Nanobody variants against a Virgibacillus DUF1811 family protein

Target, the DUF1811 family protein from Virgibacillus: MAHPYKRYSIEQLQAEEELLREKLQKAEALGQRNYIAVHRRKIEIVRSYMLDASAFRPGDMRELKEDHEHYFKIDEVSGVVAWGHRIHKGNHETSGEREAVLLDLLGEKSK

Starting nanobody, numbered sequentially along the chain: QVQLVESGGGLVQAGGSLRLSCAASGFTNDPVSMAWYRQAPGKEREWVAAIEVFTGATRYADSVKGRFTISRDNAKNTVYLQMNSLKPEDTAVYYCNVLEVLDGGRVEPYWGQGTQVTVSA

The predicted pose of the binder on its target:
């Protein structure tokens, strides 16, 4: 069975992101809250597919784009999703339950 | 409310085949992955196969490659697991799983109730 994922080029993903950002800009200008949420989620998904998932490895301590108090410690990567735990930067304690996040939510490795 | 309903399990002799179905409904955000897991008595739940909703890309655990095929019917919002060349070690409760992306890039897993697959020697 052919792997359809390889049919999407980086250029096609970039074009899809550009289209979604145009739709998002229009929705923001018109105050259309439901469309804003939809387009933002789709942008995050498309951007995650543009990332090299093999660059995200179990054991990585990653920055979080929207949480500056924690690292995200990866324990598993599955498709465009990373599983793991938040680790508090100050005391190195695991914070909360095991969770899943899109790869687009993750930033640079801490080390 | 998200609902996942598995069907197609049963009793089959080694070397036989079964086709599992999972009907999914009630999503209000963006499902990104549909998958099958299994759990044998006394063991941890293990991943079996997944299909990426956006691209259609499929992935399989090494233990089932070449024997199992995951597929999806977009029109019915249903995911399937075709299981061929079944072995007694494939005996387990099979669970459907969907990952849904929420606002802010968080991901919510949903699980079905499971369907029993029993493979006799």
């Amino acid at each position: 069975m052919a792997h359809p994922y390889k049919r999407y080029s980086i250029e096609q993903l970039q074009a899809e992101e550009e289209l979604l950002r145009e739709k998002l800009q229009k929705a923001e200008a018109l105050g259309q809250r439901n469309y804003i949420a939809v387009h933002r989620r789709k942008i995050e998904i498309v951007r995650s597919y543009m990332l090299d998932a093999s660059a995200f490895r179990p054991g990585d301590m990653r920055e979080l784009k929207e949480d500056h108090e924690h690292y995200f410690k990866i324990d598993e990567v599955s498709g465009v999703v990373a599983w793991g735990h938040r680790i508090h930067k100050g005391n190195h304690e695991t914070s909360g339950e095991r969770e899943a996040v899109l790869l687009d939510l993750l930033g640079e490795k801490s080390k | 409310q998200v609902q996942l309903v598995e069907s197609g399990g049963g009793l089959v002799q080694a070397g036989g085949s079964l086709r599992l179905s999972c009907a999914a409904s009630g999503f209000t955000n963006d499902p990104v992955s549909m998958a099958w897991y299994r759990q044998a008595p006394g063991k941890e739940r293990e991943w079996v196969a997944a299909i990426e909703v956006f691209t259609g890309a499929t992935r399989y655990a090494d233990s089932v490659k070449g024997r199992f095929t995951i597929s999806r019917d977009n029109a019915k919002n249903t995911v399937y697991l075709q299981m061929n060349s079944l072995k007694p070690e494939d005996t387990a409760v099979y669970y459907c799983n969907v990952l849904e992306v929420l606002d802010g890039g968080r991901v919510e897993p949903y699980w079905g109730q499971g369907t029993q697959v029993t493979v006799s020697a």

All structures and binding outcomes here were computed predictions, not experimental observations.

1. The first variant had leucine in place of Val32, glutamine in place of Thr55 and tyrosine in place of Gly104. Val32 had contacted target Ile45, Thr55 had rested against target Tyr8 and Tyr49, and Gly104 had grazed target Glu44 and Leu105. The variant was predicted to strengthen binding and became the working design. Leu32 also reached target Leu102, Gln55 hydrogen-bonded to the target Tyr8 backbone, and Tyr104 met target Glu66. Binder Phe54 gained target Leu13 and Ile45. The added contacts plausibly outweighed the loss of binder Asp30's salt bridges to target Arg41 and Lys42.

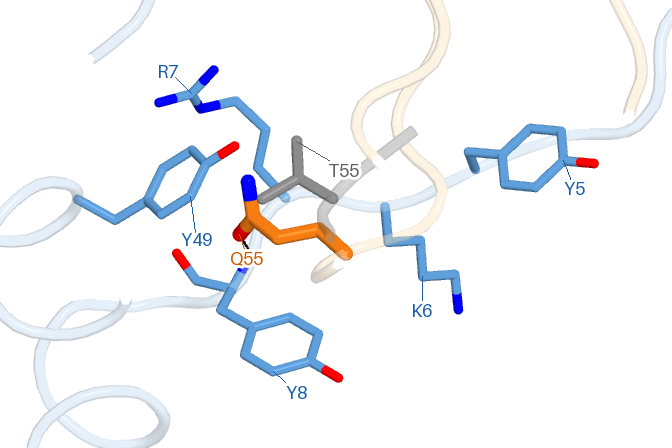
Glutamine (orange) in place of Thr55 (gray), with target Arg7, Tyr8 and Tyr49 (blue). Here and below, any dashes link polar atoms that lie close in one sampled model; the text goes by what most predictions agree on, which may be fewer bonds.

2. Phenylalanine was tried in place of Leu32, which contacted target Ile45 and Leu102, with valine in place of Thr58, which had no steady partner. The pair was expected to hurt binding. Phe32 added target Tyr49, Val80 and Val81, and Val58 reached target Tyr5. The extra contacts did not explain the result, although the ring may have crowded its site.

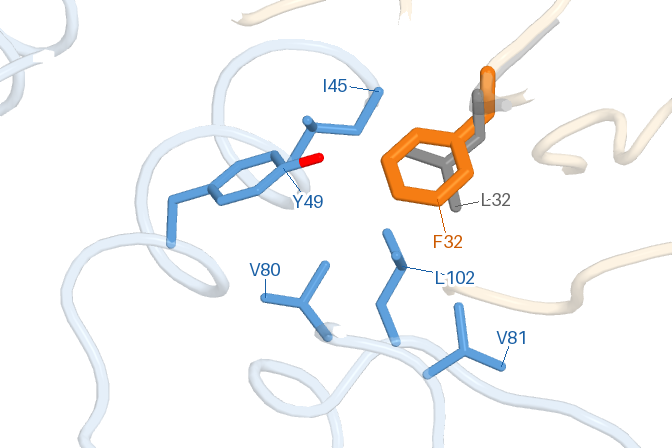
Phenylalanine in place of Leu32, with target Ile45, Tyr49, Val80, Val81 and Leu102.

3. This variant carried tyrosine in place of Glu52, which hydrogen-bonded to target Tyr49, and alanine in place of Pro109, which lay against target Trp83. It was predicted to destabilize the complex. Tyr52 instead met target Tyr5 and hydrogen-bonded to target Ser78, while Ala109 hardly reached the tryptophan. Either lost interaction could have mattered.

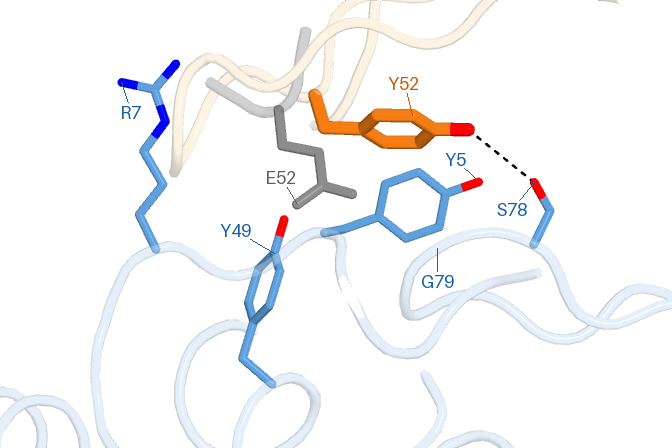
Tyrosine in place of Glu52, with target Tyr5, Tyr49 and Ser78.

4. Valine in place of Asp103 accompanied leucine in place of Arg106. The aspartate had formed a salt bridge with target Arg41, and the arginine had brushed target Arg86 and Ala100. Binding was predicted to weaken greatly. The nanobody could not be placed reliably, perhaps because valine could not pair with the positive charge of target Arg41.

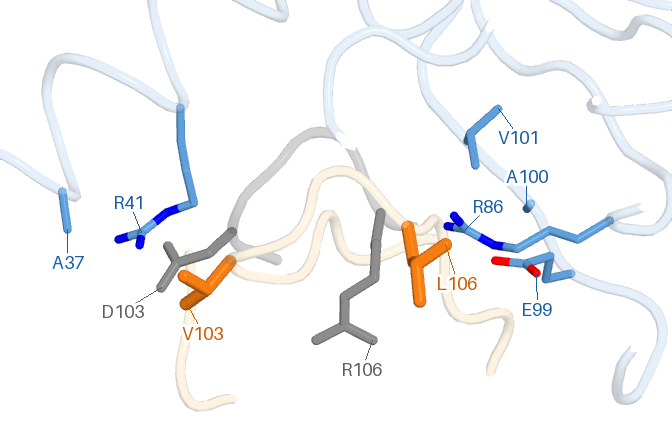
Valine in place of Asp103 and leucine in place of Arg106, overlaid on the earlier pose, with target Arg41 and Arg86.

5. The changes were leucine in place of Gly56, serine in place of Thr58 and phenylalanine in place of Leu99. Gly56 had grazed target Tyr5, Thr58 had no lasting contact, and Leu99 had leaned on target Trp83. Together they were expected to hurt binding severely. No dependable structure emerged, so crowding at binder position 56 or 99 remained conjecture.

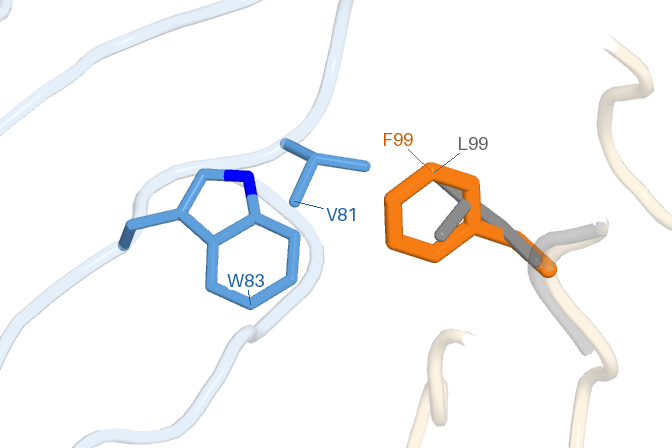
Phenylalanine in place of Leu99, overlaid on the earlier pose, with target Val81 and Trp83.

6. The binder received glutamate in place of its own Leu102, which skimmed target Arg41 and Glu44, and threonine in place of Gly105, whose backbone hydrogen-bonded to target Glu44 and the target Leu102 backbone. This was predicted to destabilize the complex greatly. The binding geometry became uncertain. Threonine may have distorted a closely fitted backbone, or the glutamate may have repelled target Glu44.

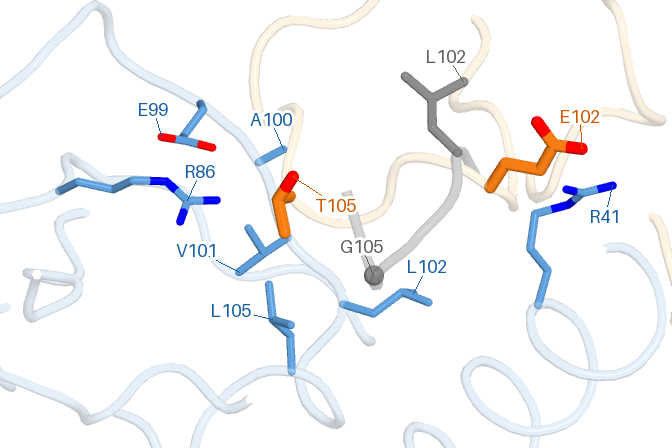
Threonine in place of Gly105 and glutamate in place of binder Leu102, overlaid on the earlier pose, with target Arg41 and Leu102.

7. Isoleucine in place of Pro31 was paired with leucine in place of Val107. Pro31 had no steady partner, whereas Val107 sat against target Val81, Ala100, Val101 and Leu102 and shared a backbone hydrogen bond with that alanine. Predicted to stabilize the complex, this variant became the working design. Ile31 also lacked a steady partner, and Leu107 kept the valine's contacts. Binder Leu99 gained target Val81, while binder Val101 lost target Leu102. Leucine may have filled the hydrophobic patch better, but an effect of Ile31 on loop shape could not be excluded.

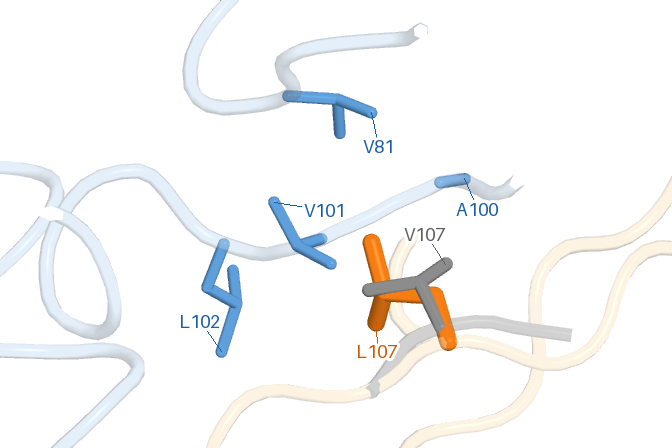
Leucine in place of Val107, with target Val81, Ala100, Val101 and Leu102.

8. Next came isoleucine in place of Arg106, which lay near the like charge of target Arg86, and phenylalanine in place of Leu107, which covered the patch around target Val81. A large weakening of binding was predicted. The new contacts could not be established, but the ring may have been too bulky, outweighing any relief of charge repulsion.

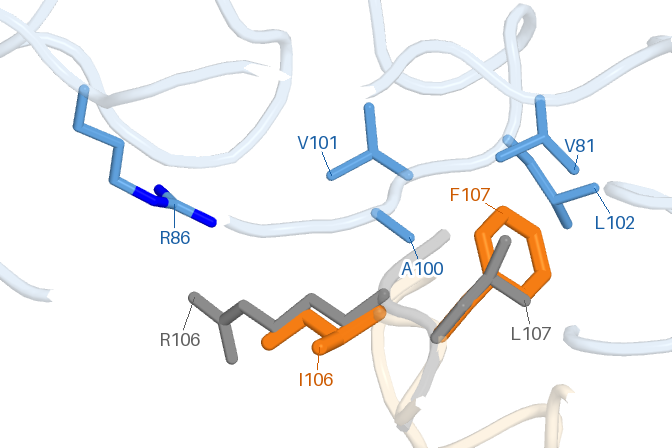
Phenylalanine in place of Leu107 and isoleucine in place of Arg106, overlaid on the earlier pose, with target Val81 and Arg86.

9. Isoleucine was put in place of Glu52, the hydrogen-bond partner of target Tyr49, and alanine in place of Leu107, which contacted target Val81 and Ala100 through Leu102. The changes were expected to hurt binding badly, and no trustworthy arrangement was found. Isoleucine's side chain could not hydrogen-bond, and alanine probably left the patch underfilled.

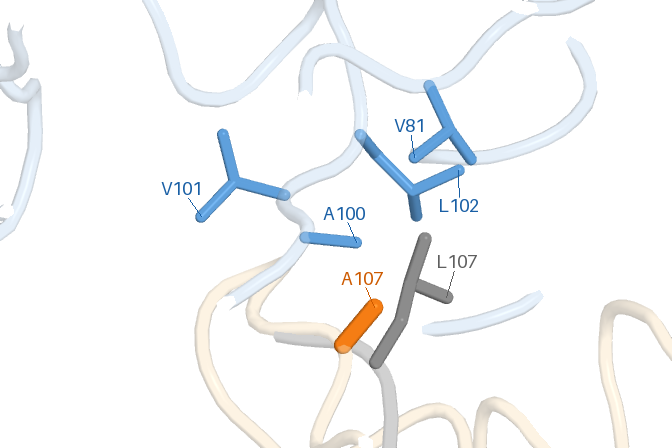
Alanine in place of Leu107, with target Val81, Ala100, Val101 and Leu102.

10. This variant had valine in place of Ala57, which lightly touched target Tyr5, and isoleucine in place of Pro109, which rested on target Trp83. It was predicted to weaken binding. Val57 grazed target Arg7, and Ile109 added target Glu99 and Ala100. However, binder Glu52, Phe54 and Leu107 lost packing against target Tyr49, Leu13 and Leu102, respectively, suggesting that local bulk disturbed the wider fit.

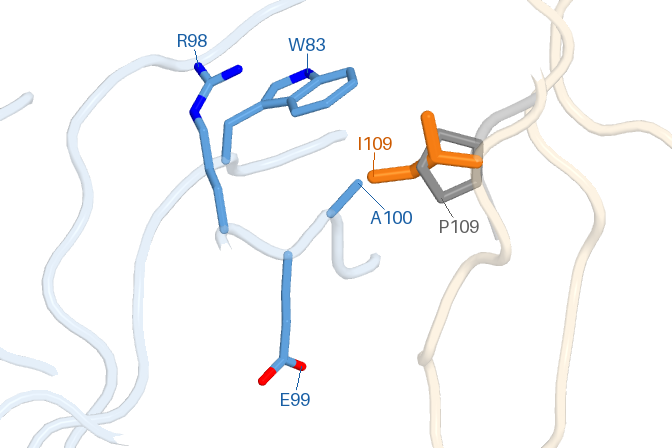
Isoleucine in place of Pro109, with target Trp83, Glu99 and Ala100.

11. Tyrosine in place of Leu32 was combined with arginine in place of Gly56 and valine in place of Leu99. Leu32 had contacted target Ile45 and Leu102, Gly56 had brushed target Tyr5 and Arg7, and Leu99 had met target Val81 and Trp83. The set was predicted to destabilize the complex severely. Without a reliable structure the cause stayed unclear, although the tyrosine may have crowded its site, as suspected for phenylalanine in variant 2.

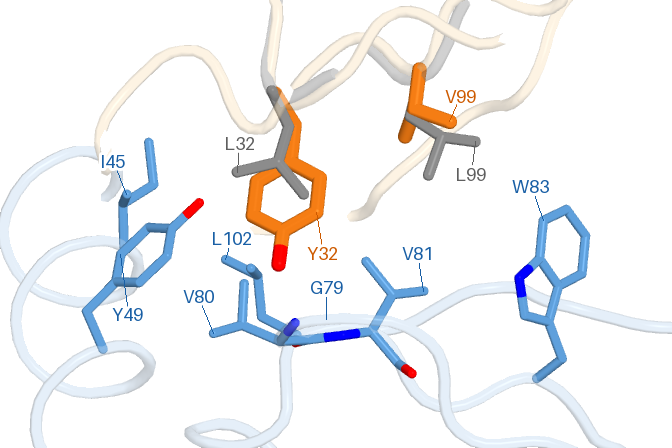
Tyrosine in place of Leu32 and valine in place of Leu99, overlaid on the earlier pose, with target Ile45, Val81 and Trp83.

12. The changes were leucine in place of Phe54, glycine in place of Gln55 and aspartate in place of Gly56. Phe54 had nestled among target Tyr8, Leu13, Ile45, Val46 and Tyr49. Gln55 had hydrogen-bonded to the target backbone at Arg7 and Tyr8, and Gly56 had skimmed target Tyr5 and Arg7. Binding was predicted to weaken sharply. Leu54 retained only target Ile45, Gly55 made a backbone hydrogen bond with target His3, and Asp56 scarcely reached target Arg7. The smaller side chains at 54 and 55 probably gave up too much packing and hydrogen bonding.

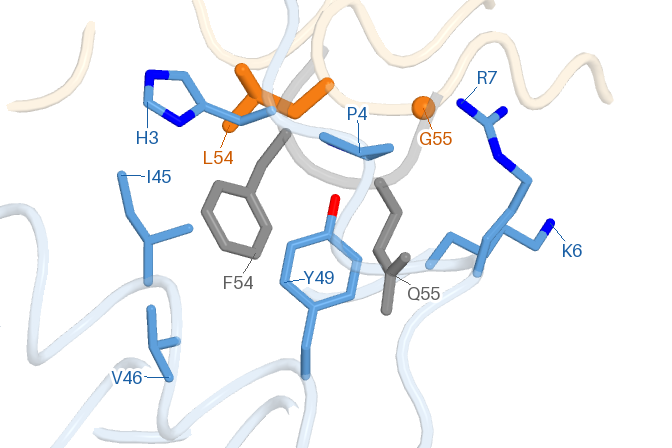
Leucine in place of Phe54 and glycine in place of Gln55, with target His3, Arg7, Ile45 and Tyr49.

13. Valine in place of Glu52 came with isoleucine in place of Gln55. The old side chains had hydrogen-bonded to target Tyr49 and to the target Arg7 and Tyr8 backbone, respectively. The pair was expected to hurt binding greatly. The nanobody shifted, with Val52 against target Ile45 and Val80 and Ile55 against target Glu16, while binder Phe54 lost target Tyr8 and Leu13. The polar side chains may have been holding the loop in register.

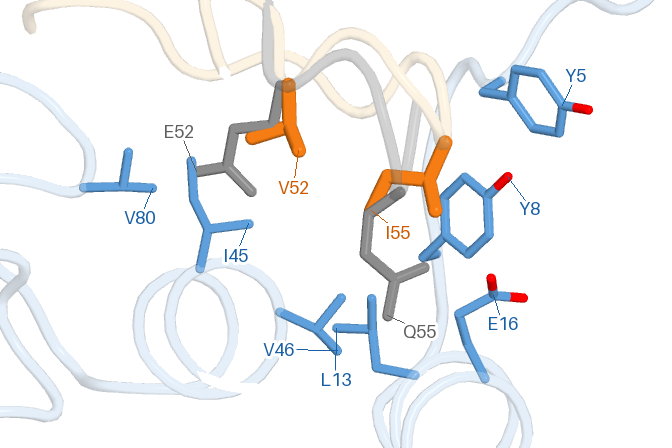
Isoleucine in place of Gln55 and valine in place of Glu52, with the old binder overlaid on the new pose beside target Tyr8, Glu16, Ile45 and Val80.

14. The binder received aspartate in place of Val53 and tyrosine in place of both Phe54 and its own Val101. Val53 had grazed target Arg7, Phe54 had occupied the cluster around target Leu13, and Val101 had contacted target Arg41 and Ile45. The complex was predicted to be greatly destabilized. In a shifted pose, Asp53 and Tyr54 had no steady partners, while Tyr101 hydrogen-bonded to target Glu44. A hydroxyl may have suited the hydrophobic cluster poorly, though either other change could have moved the nanobody.

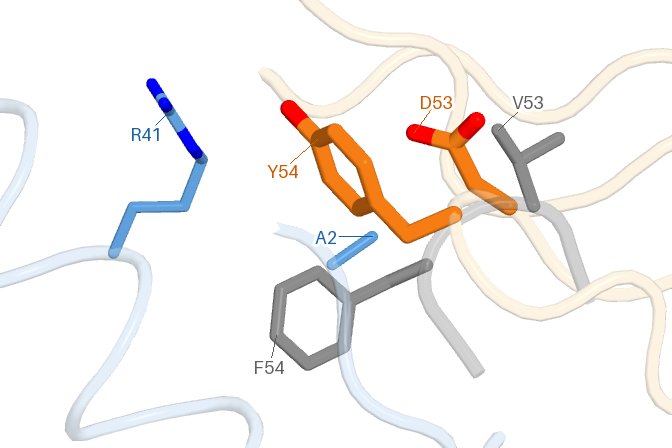
Tyrosine in place of Phe54 and aspartate in place of Val53, with the old binder overlaid on the new pose beside target Ala2 and Arg41.

15. Serine was tried in place of Arg59, which hydrogen-bonded to target Ser78, with phenylalanine in place of Leu107, which lay on the patch around target Val81. This was predicted to weaken binding greatly. The nanobody's position was unresolved. The ring may again have been too large, or the serine too short to keep the hydrogen bond.

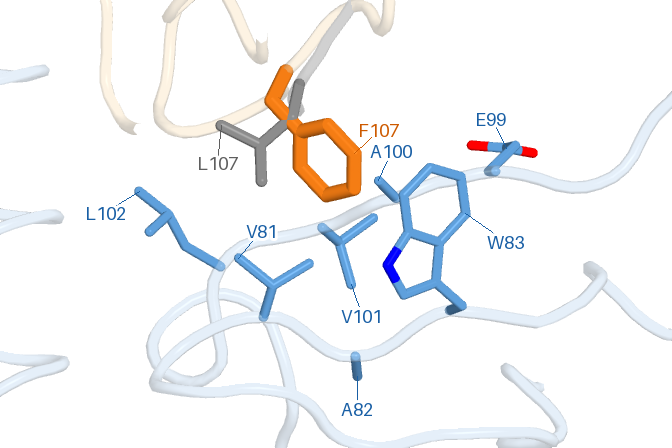
Phenylalanine in place of Leu107, overlaid on the earlier pose, with target Val81, Trp83 and Ala100.

16. This variant had tyrosine in place of Gly105, whose backbone bonded to target Glu44 and Leu102, and phenylalanine in place of Arg106, near target Arg86. It was expected to hurt binding severely, and no credible pose emerged. As in variant 6, a side chain at binder position 105 may have disrupted the backbone pairing.

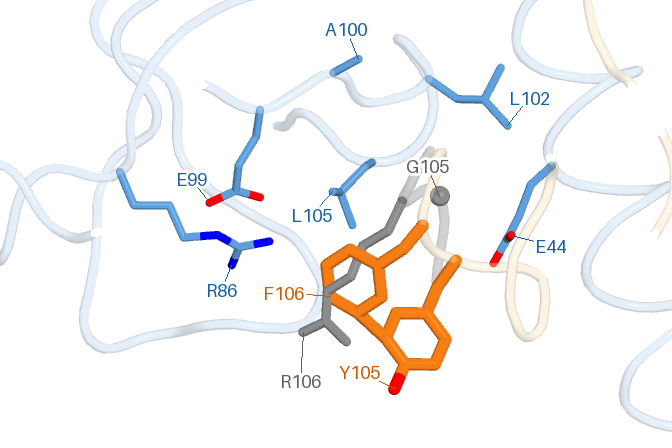
Tyrosine in place of Gly105 and phenylalanine in place of Arg106, overlaid on the earlier pose, with target Glu44, Arg86 and Leu102.

The best design was variant 7, which carried Ile31, Leu32, Gln55, Tyr104 and Leu107 and was predicted to bind far more strongly than the starting nanobody.

Final sequence: QVQLVESGGGLVQAGGSLRLSCAASGFTNDILSMAWYRQAPGKEREWVAAIEVFQGATRYADSVKGRFTISRDNAKNTVYLQMNSLKPEDTAVYYCNVLEVLDYGRLEPYWGQGTQVTVSA

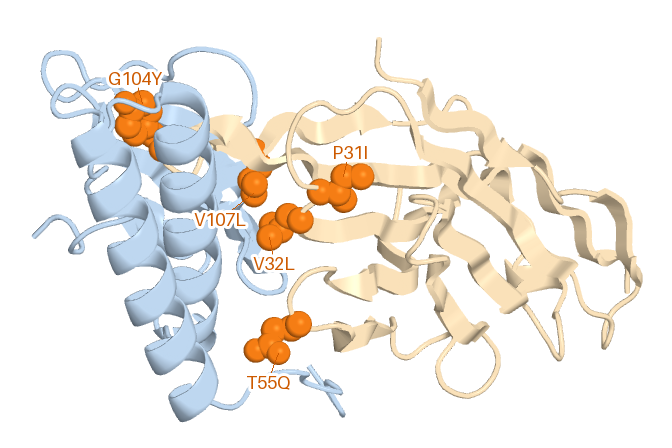
The final complex, with the target pale blue, the binder pale orange and side chains that differ from the start as orange spheres.

Because changes always came in groups, the preferences of single positions were inferred. In the binder's CDR2 loop, the predictions favored phenylalanine at 54, among target Tyr8, Leu13, Ile45, Val46 and Tyr49. Around it they favored hydrogen-bonding side chains: Glu52 for target Tyr49, Gln55 for the target backbone at Arg7 and Tyr8, and Arg59 for target Ser78. Leucine suited binder positions 32, 99 and 107, which together covered target Ile45, Val81, Trp83 and Leu102. In CDR3, the predictions also favored Asp103 opposite target Arg41, Tyr104 against target Glu66, Gly105 for backbone pairing and Pro109 against target Trp83.

They disfavored variants with aromatic rings at binder position 32 or 107, alanine at 107, a side chain at 105, nonpolar residues at 52, 55 or 103, or leucine or tyrosine at 54. Every variant with a hydrophobic replacement for binder Arg106 also fared far worse, despite removing a charge near target Arg86. Overall, the predictions favored added packing that fitted the site and preserved the CDR2 and CDR3 hydrogen bonds.